Fitting a minibinder to a Pedobacter DUF5063 protein

The surface covered by this binder was a largely helical face of a DUF5063 domain-containing protein from Pedobacter. It offered a cluster of aspartates, neighbouring histidines, a patch of tryptophans and a loop at one edge. The starting design, a 65-residue minibinder, lay across this face with its first and third helices.

Target sequence: MKVYNLSADLKEFMERSSTNIFLSKAREFVFLLETPDIDKNVFYSEAHVKLLELYYAGHKLDLIELKYSSAESGINNDFENKNVNLISELGLQEYYWEVHDPRYFEMKEGLDEGTSLSDKEASQGMLSDDFMDIYVDLKKSLSQIDKMETDEAIEDAFWQLKWGFSNHWGHHCINALRYLHYLNYDGKKTL

Starting binder: SKRERLRKLQFRYALLEGAIQHGGVAELRENHPGFSFAELYALYRAEKEALQQETIRLWKRIELE

Modelled complex:
């Protein structure tokens, strides 16, 4: 029988209330997307609540200090979430308008000098793609944490979770939440 | 520099996500005639994953310096 003991620092990180709450909310969203045969209206109502709770928990999650010099490549998880098929059944209603970086008139000077004001025009968001981006980021890291194989893998998983909040799944979460508000509460019900 | 490469990766990723509309899918169709939307979407997902992994590796190196 293999026995793995967490390092003291990693054990302390994992015992934080903010870490435990985040893992709970992340698992709840993943479970929702992996639940087959869920009613469409229930799915979007639950997704709205779960993403709101997830986003708040992501804000509270600490960025773990890296002690290991390399990260394993993420394991591709097969996507078996049948509720993605329900999202696809929205047809054109899964698309919405968004602005990639909404900051007023100032351009983000992070890309090549060719970035222009036209990059601030509305572009098409896709709710099922938002859910996929969030799901894949969460599932990959949760799978590593659940395996409990090495400190290196668990550290990397937590680092990627907070990195993704700041740089990837977090903005997808906000975009999805904004659009879900229109789907669930606006006077023109589309669900 | 590593930061310059990071900027380029972030730009390529942003272009890919912004192009999920007709334009980006049209380019994938042009290079993969006969592919269904599901097949094109899978290629899109794979390219996003590859760019994200490269970005993560580079970002971690910067953080460890």
């Amino acid at each position: 029988m293999k026995v793995y003991n967490l390092s003291a620092d990693l054990k302390e990180f994992m015992e934080r209330s903010s870490t435990n709450i985040f893992l709970s909310k992340a698992r709840e969203f993943v479970f929702l997307l992996e639940t087959p045969d869920i009613d469409k209206n229930v799915f979007y109502s639950e997704a709205h609540v779960k993403l709101l709770e997830l986003y708040y928990a992501g804000h509270k999650l600490d960025l773990i200090e890296l002690k290991y010099s390399s990260a394993e490549s993420g394991i591709n998880n097969d996507f078996e979430n049948k509720n993605v098929n329900l999202i696809s059944e929205l047809g054109l209603q899964e698309y919405y308008w968004e602005v990639h970086d909404p900051r007023y008139f100032e351009m983000k000077e992070g890309l090549d000098e060719g970035t222009s004001l036209s990059d601030k025009e509305a572009s098409q968001g896709m709710l099922s793609d938002d859910f996929m981006d969030i799901y894949v980021d969460l599932k990959k890291s949760l799978s590593q944490i659940d395996k409990m194989e090495t400190d290196e893998a668990i550290e990397d998983a937590f680092w990627q979770l907070k990195w993704g909040f700041s740089n990837h799944w977090g903005h997808h979460c906000i975009n999805a939440l904004r659009y879900l508000h229109y789907l669930n509460y606006d006077g023109k019900k589309t669900l | 520099s590593k930061r310059e490469r990071l900027r380029k990766l972030q730009f390529r990723y942003a272009l890919l996500e912004g192009a999920i509309q007709h334009g980006g899918v049209a380019e994938l169709r042009e290079n993969h005639p006969g592919f269904s939307f599901a097949e094109l979407y899978a290629l899109y997902r794979a390219e996003k994953e590859a760019l994200q992994q490269e970005t993560i590796r580079l970002w971690k190196r910067i953080e460890l310096e």

All structures and binding outcomes here were predicted in silico, with a model judging each interface, and none was measured. A script chose the edits, and each candidate was built from the best design so far and compared with it.

The first candidate was Ile20Thr + Arg45Lys + Lys48Leu, and its predicted binding was much weaker. In the starting binder, Arg45 and Lys48 on the third helix both formed salt bridges with the target's Asp129 and Asp133, and Arg45 also rested against target Met132. Ile20, on the first helix, had no lasting contact. The model could not place the edited binder reliably. Leucine cannot pair with an aspartate, and lysine has less reach than arginine, so a disrupted charge cluster was a plausible cause, though the edits were not separated.

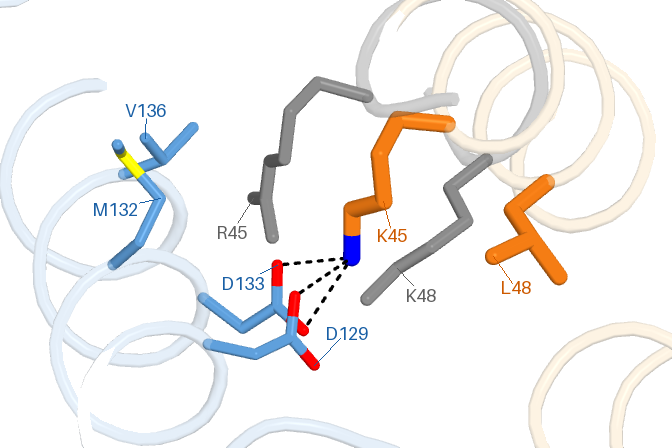
Arg45Lys and Lys48Leu beside target Asp129, Met132 and Asp133, with old side chains in gray, new ones in orange and target residues in blue. In every panel, a dashed line is a polar contact in that particular model; only those that persist from model to model count as bonds in the text.

Lys48Tyr + Gln52Asn + Trp59Ser, all on the third helix, also made predicted binding far weaker. Besides the salt bridges of Lys48, the original side chains had supplied hydrogen bonds from Gln52 to target Asp137 and His168, and packing of Trp59 against target Trp159, Trp163 and Asn167. No dependable bound structure emerged. Losing a positive charge, shortening an amide side chain and removing a large aromatic ring could each have contributed.

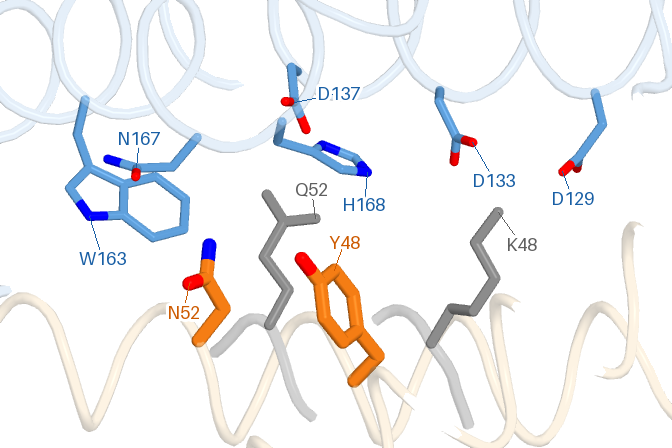
Gln52Asn and Lys48Tyr, laid onto the earlier design's pose, near target Asp129, Asp133, Asp137 and His168.

With Gln10Phe + Tyr13Asp + Glu49Asp, predicted binding fell sharply. On the first helix, Phe10 found a contact with target Asn167, where glutamine had held none. Tyr13 had leaned on target His168 and hydrogen-bonded to it, whereas Asp13 only grazed target Trp163 and Asn167. On the third helix, Asp49 kept the salt bridge to target Lys140, but binder Tyr44 and Arg45 lost their polar links to target Asp129. These losses probably outweighed the gains, which included a hydrogen bond from binder Tyr41 to target Asp133.

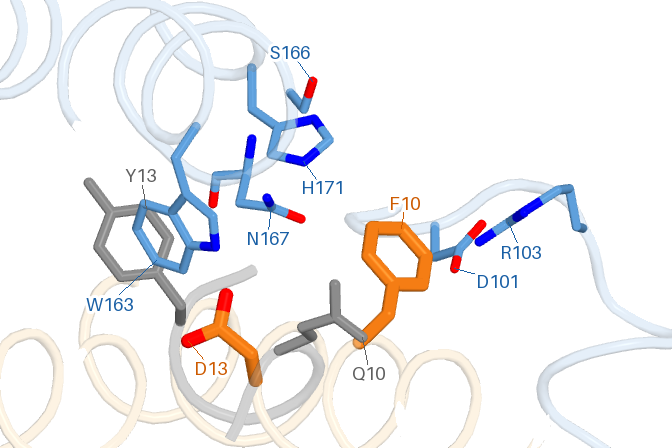
Tyr13Asp and Gln10Phe near target Trp163 and Asn167, with the old binder laid onto the new pose.

The single edit Arg45Glu gave much weaker predicted binding. It put a negative charge where arginine had paired with target Asp129 and Asp133, and the model no longer settled on a trustworthy arrangement. The likely explanation was that attraction had turned into repulsion, with the packing against target Met132 perhaps lost as well.

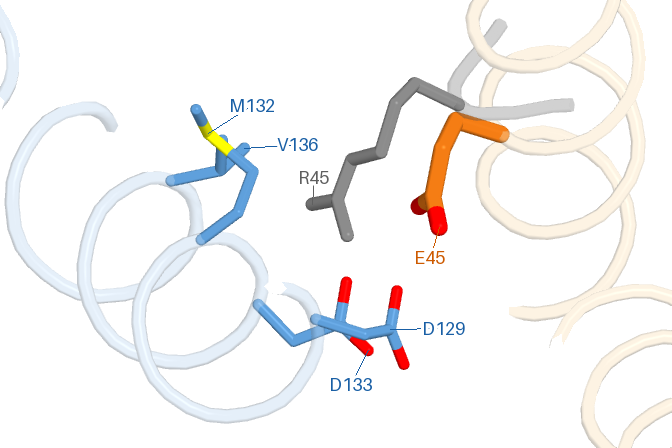
Arg45Glu beside target Asp129, Met132, Asp133 and Val136.

Next came Tyr13Glu, for which predicted binding was weaker. Glutamate only brushed target His168, where the tyrosine had provided both packing and a hydrogen bond. A helical turn away, binder Glu17 lost its hydrogen bond to target His172. The aromatic ring seemed to suit this spot better than an acid, which also added negative charge near the target's aspartates.

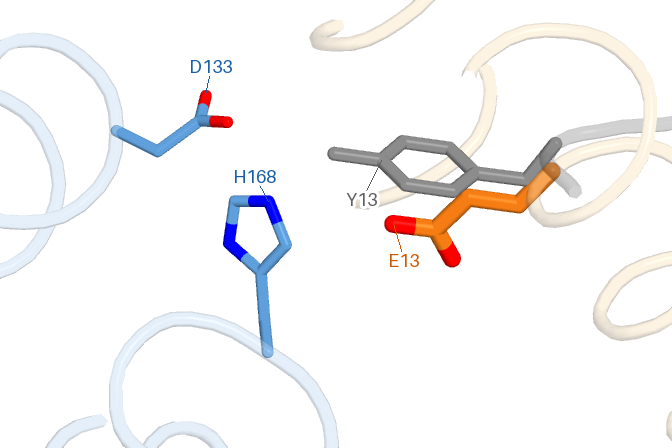
Tyr13Glu with target Asp133 and His168.

Leu64Val, near the end of the third helix, made predicted binding much stronger. Leucine had sat against Leu66 and Ser69 in the target's loop, while the shorter valine had no consistent partner. The binder shifted on the target, bringing its Arg7 against target Met107 and letting its Gln10 hydrogen-bond to target Arg103. Binder Glu17 moved away from the like charge of target Asp129, although Arg7 came near the like charge of Arg103 and binder Tyr41 lost its hydrogen bond to Asp129. The local contacts did not explain the gain, which may have come from the repositioning. This candidate became the best design so far.

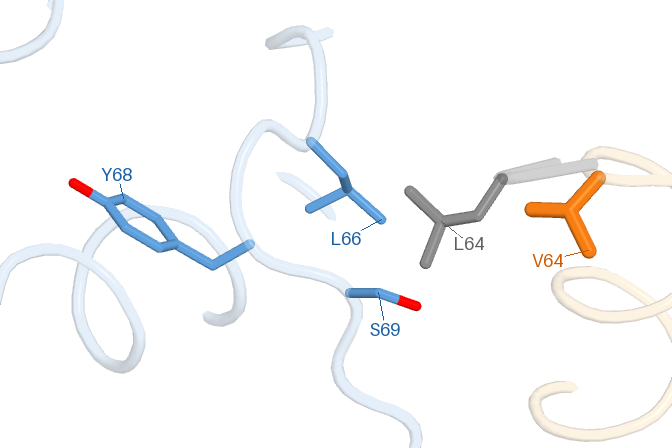
Leu64Val beside target Leu66, Tyr68 and Ser69.

On that background, Glu17Tyr + Gly23Ala + Val64Leu gave stronger predicted binding. Glu17 had hydrogen-bonded to target His168 and His172, but at the price of holding its charge close to target Asp133. Tyr17 kept those bonds, added one to Asp133 itself, and nestled against target His100, His168 and His172. Position 23, in a binder loop, stayed free of the target, and the restored Leu64 met target Leu66 and Ser70. Elsewhere, binder His22 and Tyr41 gained hydrogen bonds to target Ser123 and Asp129, respectively.

A neutral ring with a hydroxyl suits a site lined with histidines and an aspartate, so Tyr17 was the most plausible contributor, although it was never tested alone. All three edits were carried forward as the new best design so far, undoing the earlier valine.

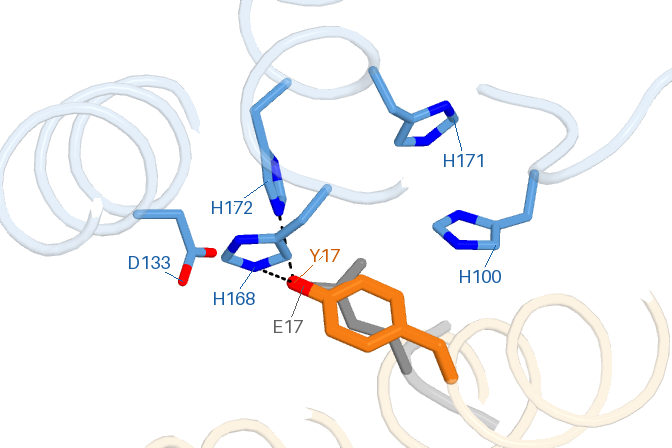
Glu17Tyr among target His100, Asp133, His168 and His172.

His32Gln left predicted binding about the same. At this binder loop position, histidine had made no regular contact, while glutamine hydrogen-bonded to target Tyr95. Binder Val25 and Arg29 also settled against that tyrosine. Extra contacts at this edge apparently added little, perhaps because an exposed amide bonds just as readily with water, and the edit was not kept.

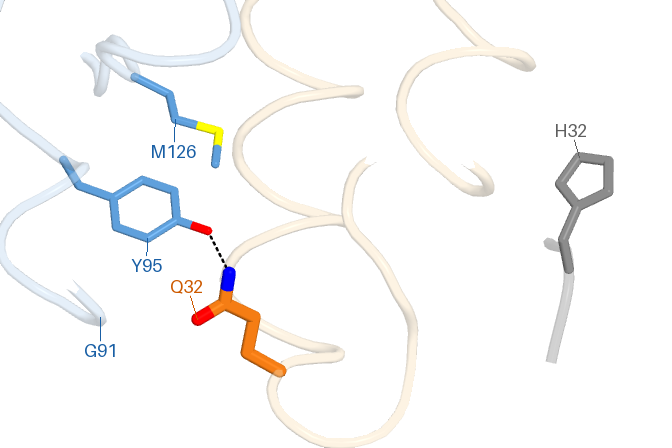
His32Gln near target Gly91, Tyr95 and Met126, with the old binder laid onto the new pose.

After Glu49Asn, predicted binding was essentially unchanged. The glutamate's salt bridge to target Lys140 gave way to a glancing contact from the neutral asparagine, while binder Phe11 picked up target Gly110. This suggested that the Lys140 pairing was worth much less than the salt bridges of binder Arg45. Glu49 stayed in the design.

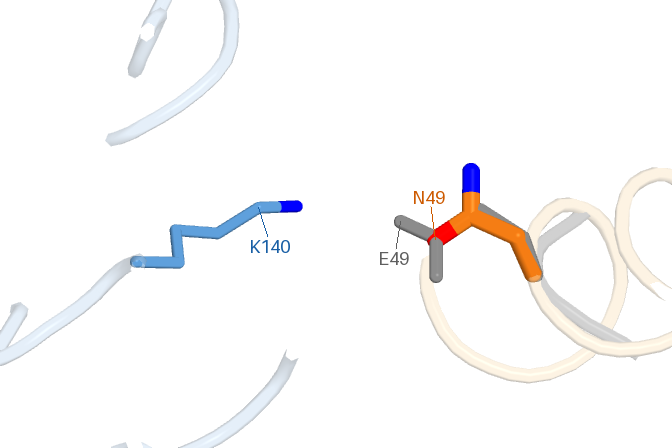
Glu49Asn beside target Lys140.

Ala19Asp, on the first helix, made no real difference to predicted binding. Neither side chain engaged the target, so the added charge was presumably too distant to matter. A hydrogen bond from binder Lys60 to target Ser69 disappeared without evident cost, and the edit was set aside.

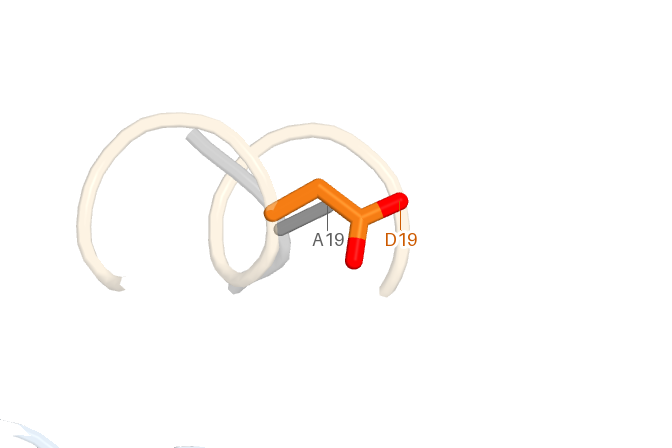
Ala19Asp, with no target residue close enough to be drawn.

The charge reversal Arg3Glu likewise left predicted binding level, and was not adopted. Position 3, at the start of the first helix, was off the interface with either residue, and again the bond from binder Lys60 to target Ser69 dropped out. The same substitution had been very costly at position 45, which suggested that the location of a charge mattered more than the binder's net charge.

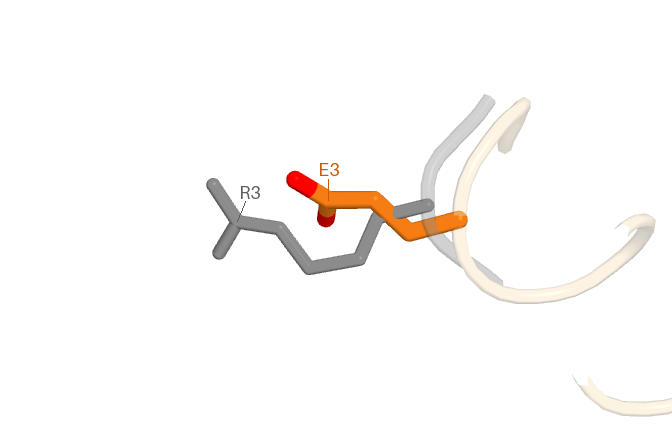
Arg3Glu, with no target residue within drawing range.

The candidate Ala19Asp + His32Gln + Leu58Glu was predicted to bind about as well as the best design so far, which it did not replace. Gln32 again reached target Tyr95, while position 19 and the third helix's position 58 stayed out of contact. Binder Arg7 gained a salt bridge to target Glu106 and binder Leu15 met target Met107, but binder Tyr41 and Arg45 lost their polar links to target Asp129. The gains and losses may have roughly cancelled.

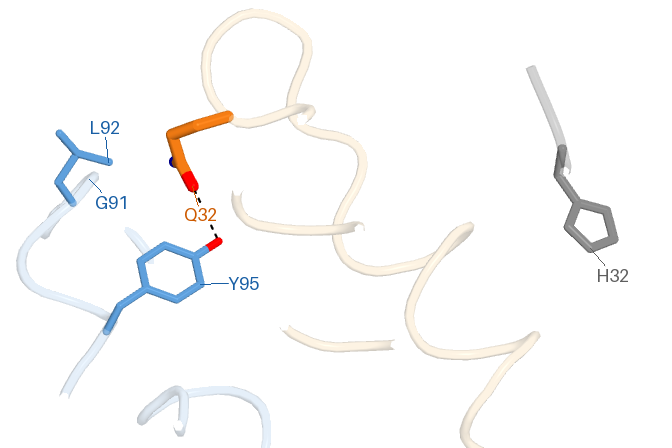
His32Gln near target Gly91, Leu92 and Tyr95, with the old binder laid onto the new pose.

For Lys48Met + Lys60Glu + Leu64Asp, predicted binding was far weaker. Lys60 had formed a salt bridge with target Asp156, hydrogen-bonded to target Ser69 and the backbone of Ser70, and laid its chain along target Leu66, Ala71 and Trp159. Leu64 had covered target Leu66, and Lys48 had paired with target Asp129 and Asp133. The variant could not be positioned with any certainty. An acid facing Asp156, another beside the hydrophobic Leu66 and a neutral residue at position 48 were all plausible liabilities, but their shares could not be told apart.

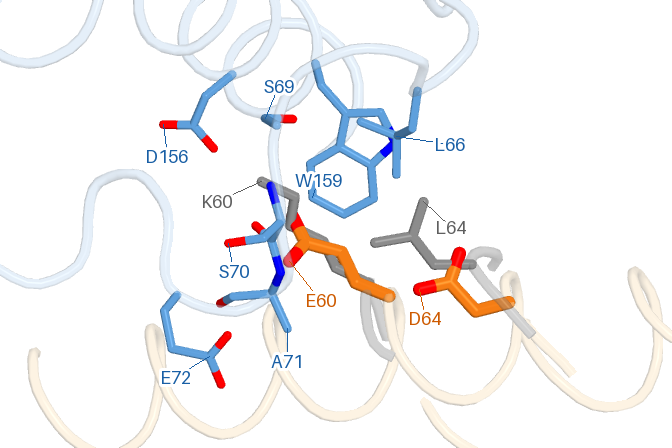
Lys60Glu and Leu64Asp, laid onto the earlier design's pose, near target Leu66, Ser69, Asp156 and Trp159.

His32Arg produced no appreciable change in predicted binding. Like histidine, arginine found no stable partner from this loop. Binder Val25 and Arg29 moved against target Tyr95, while binder His22 and Lys60 lost hydrogen bonds to target Ser123 and Ser69, respectively. Position 32 appeared tolerant of different polar residues, and the histidine was retained.

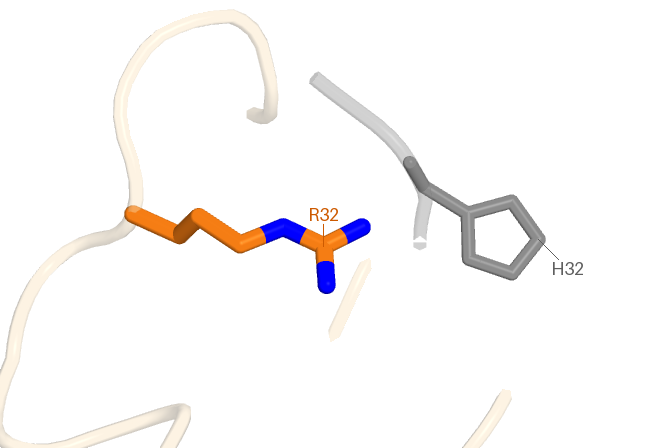
His32Arg, with the old binder laid onto the new pose and no target residue near enough to be drawn.

With Gln53Gly, predicted binding held about steady. This third-helix glutamine had only skimmed target Gly74, Ile75, Lys140 and Gln160, and glycine kept none of those contacts. Among the losses elsewhere was the salt bridge from binder Glu49 to target Lys140, consistent with that pairing being dispensable. Glycine tends to destabilize helices, but no penalty showed here. The edit was not carried forward.

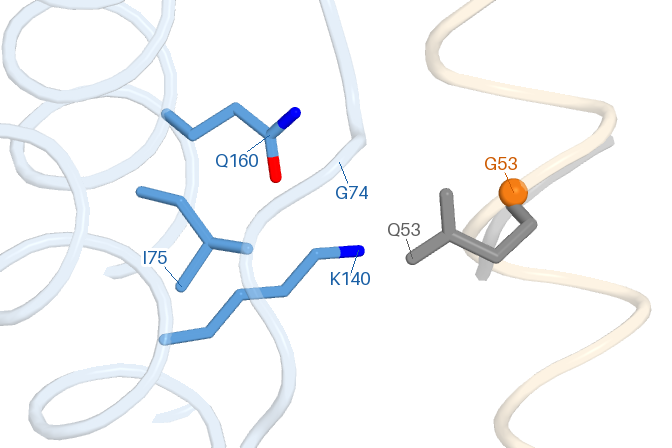
Gln53Gly near target Gly74, Ile75, Lys140 and Gln160.

The best design overall was the candidate made by Glu17Tyr + Gly23Ala + Val64Leu. Because position 64 had returned to leucine, it differed from the start only by Glu17Tyr + Gly23Ala, and its predicted binding was much stronger than the starting binder's.

Final binder: SKRERLRKLQFRYALLYGAIQHAGVAELRENHPGFSFAELYALYRAEKEALQQETIRLWKRIELE

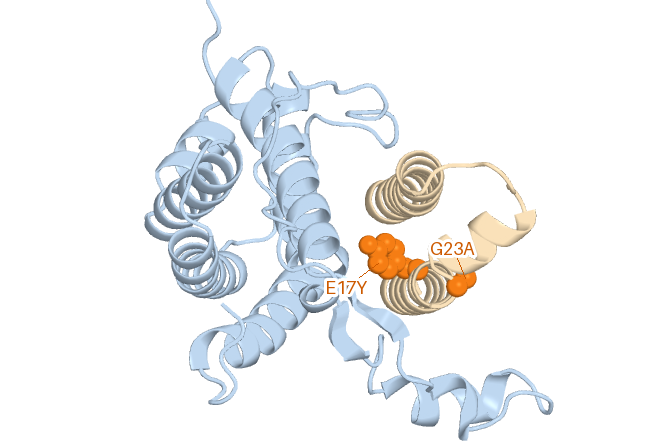
The whole final complex, with the target in pale blue, the binder in pale orange and the side chains changed by Glu17Tyr and Gly23Ala as orange spheres.

Taken together, the predictions favored long, positively charged side chains facing target Asp129 and Asp133, supplied here by binder Arg45 and Lys48. The evidence was most direct for Arg45, since Lys48 was only replaced alongside other edits. Near the target's histidines and Trp163, they favored tyrosines over acids at binder positions 13 and 17. Farther along, the preferred design kept Gln52 bonding to target Asp137 and His168, Ile56 and Trp59 covering the target's tryptophans, and Lys60 linking target Asp156 to the loop, though none of these was tested on its own. Position 64 was hydrophobic in both improved designs.

Binder positions 3, 19, 32, 49, 53 and 58 each accepted a change with little predicted effect, and extra contacts around target Tyr95 brought no clear benefit. What the predictions disfavored was stripping positive charge or aromatic bulk from the heart of the interface, and placing acidic side chains next to the target's aspartates.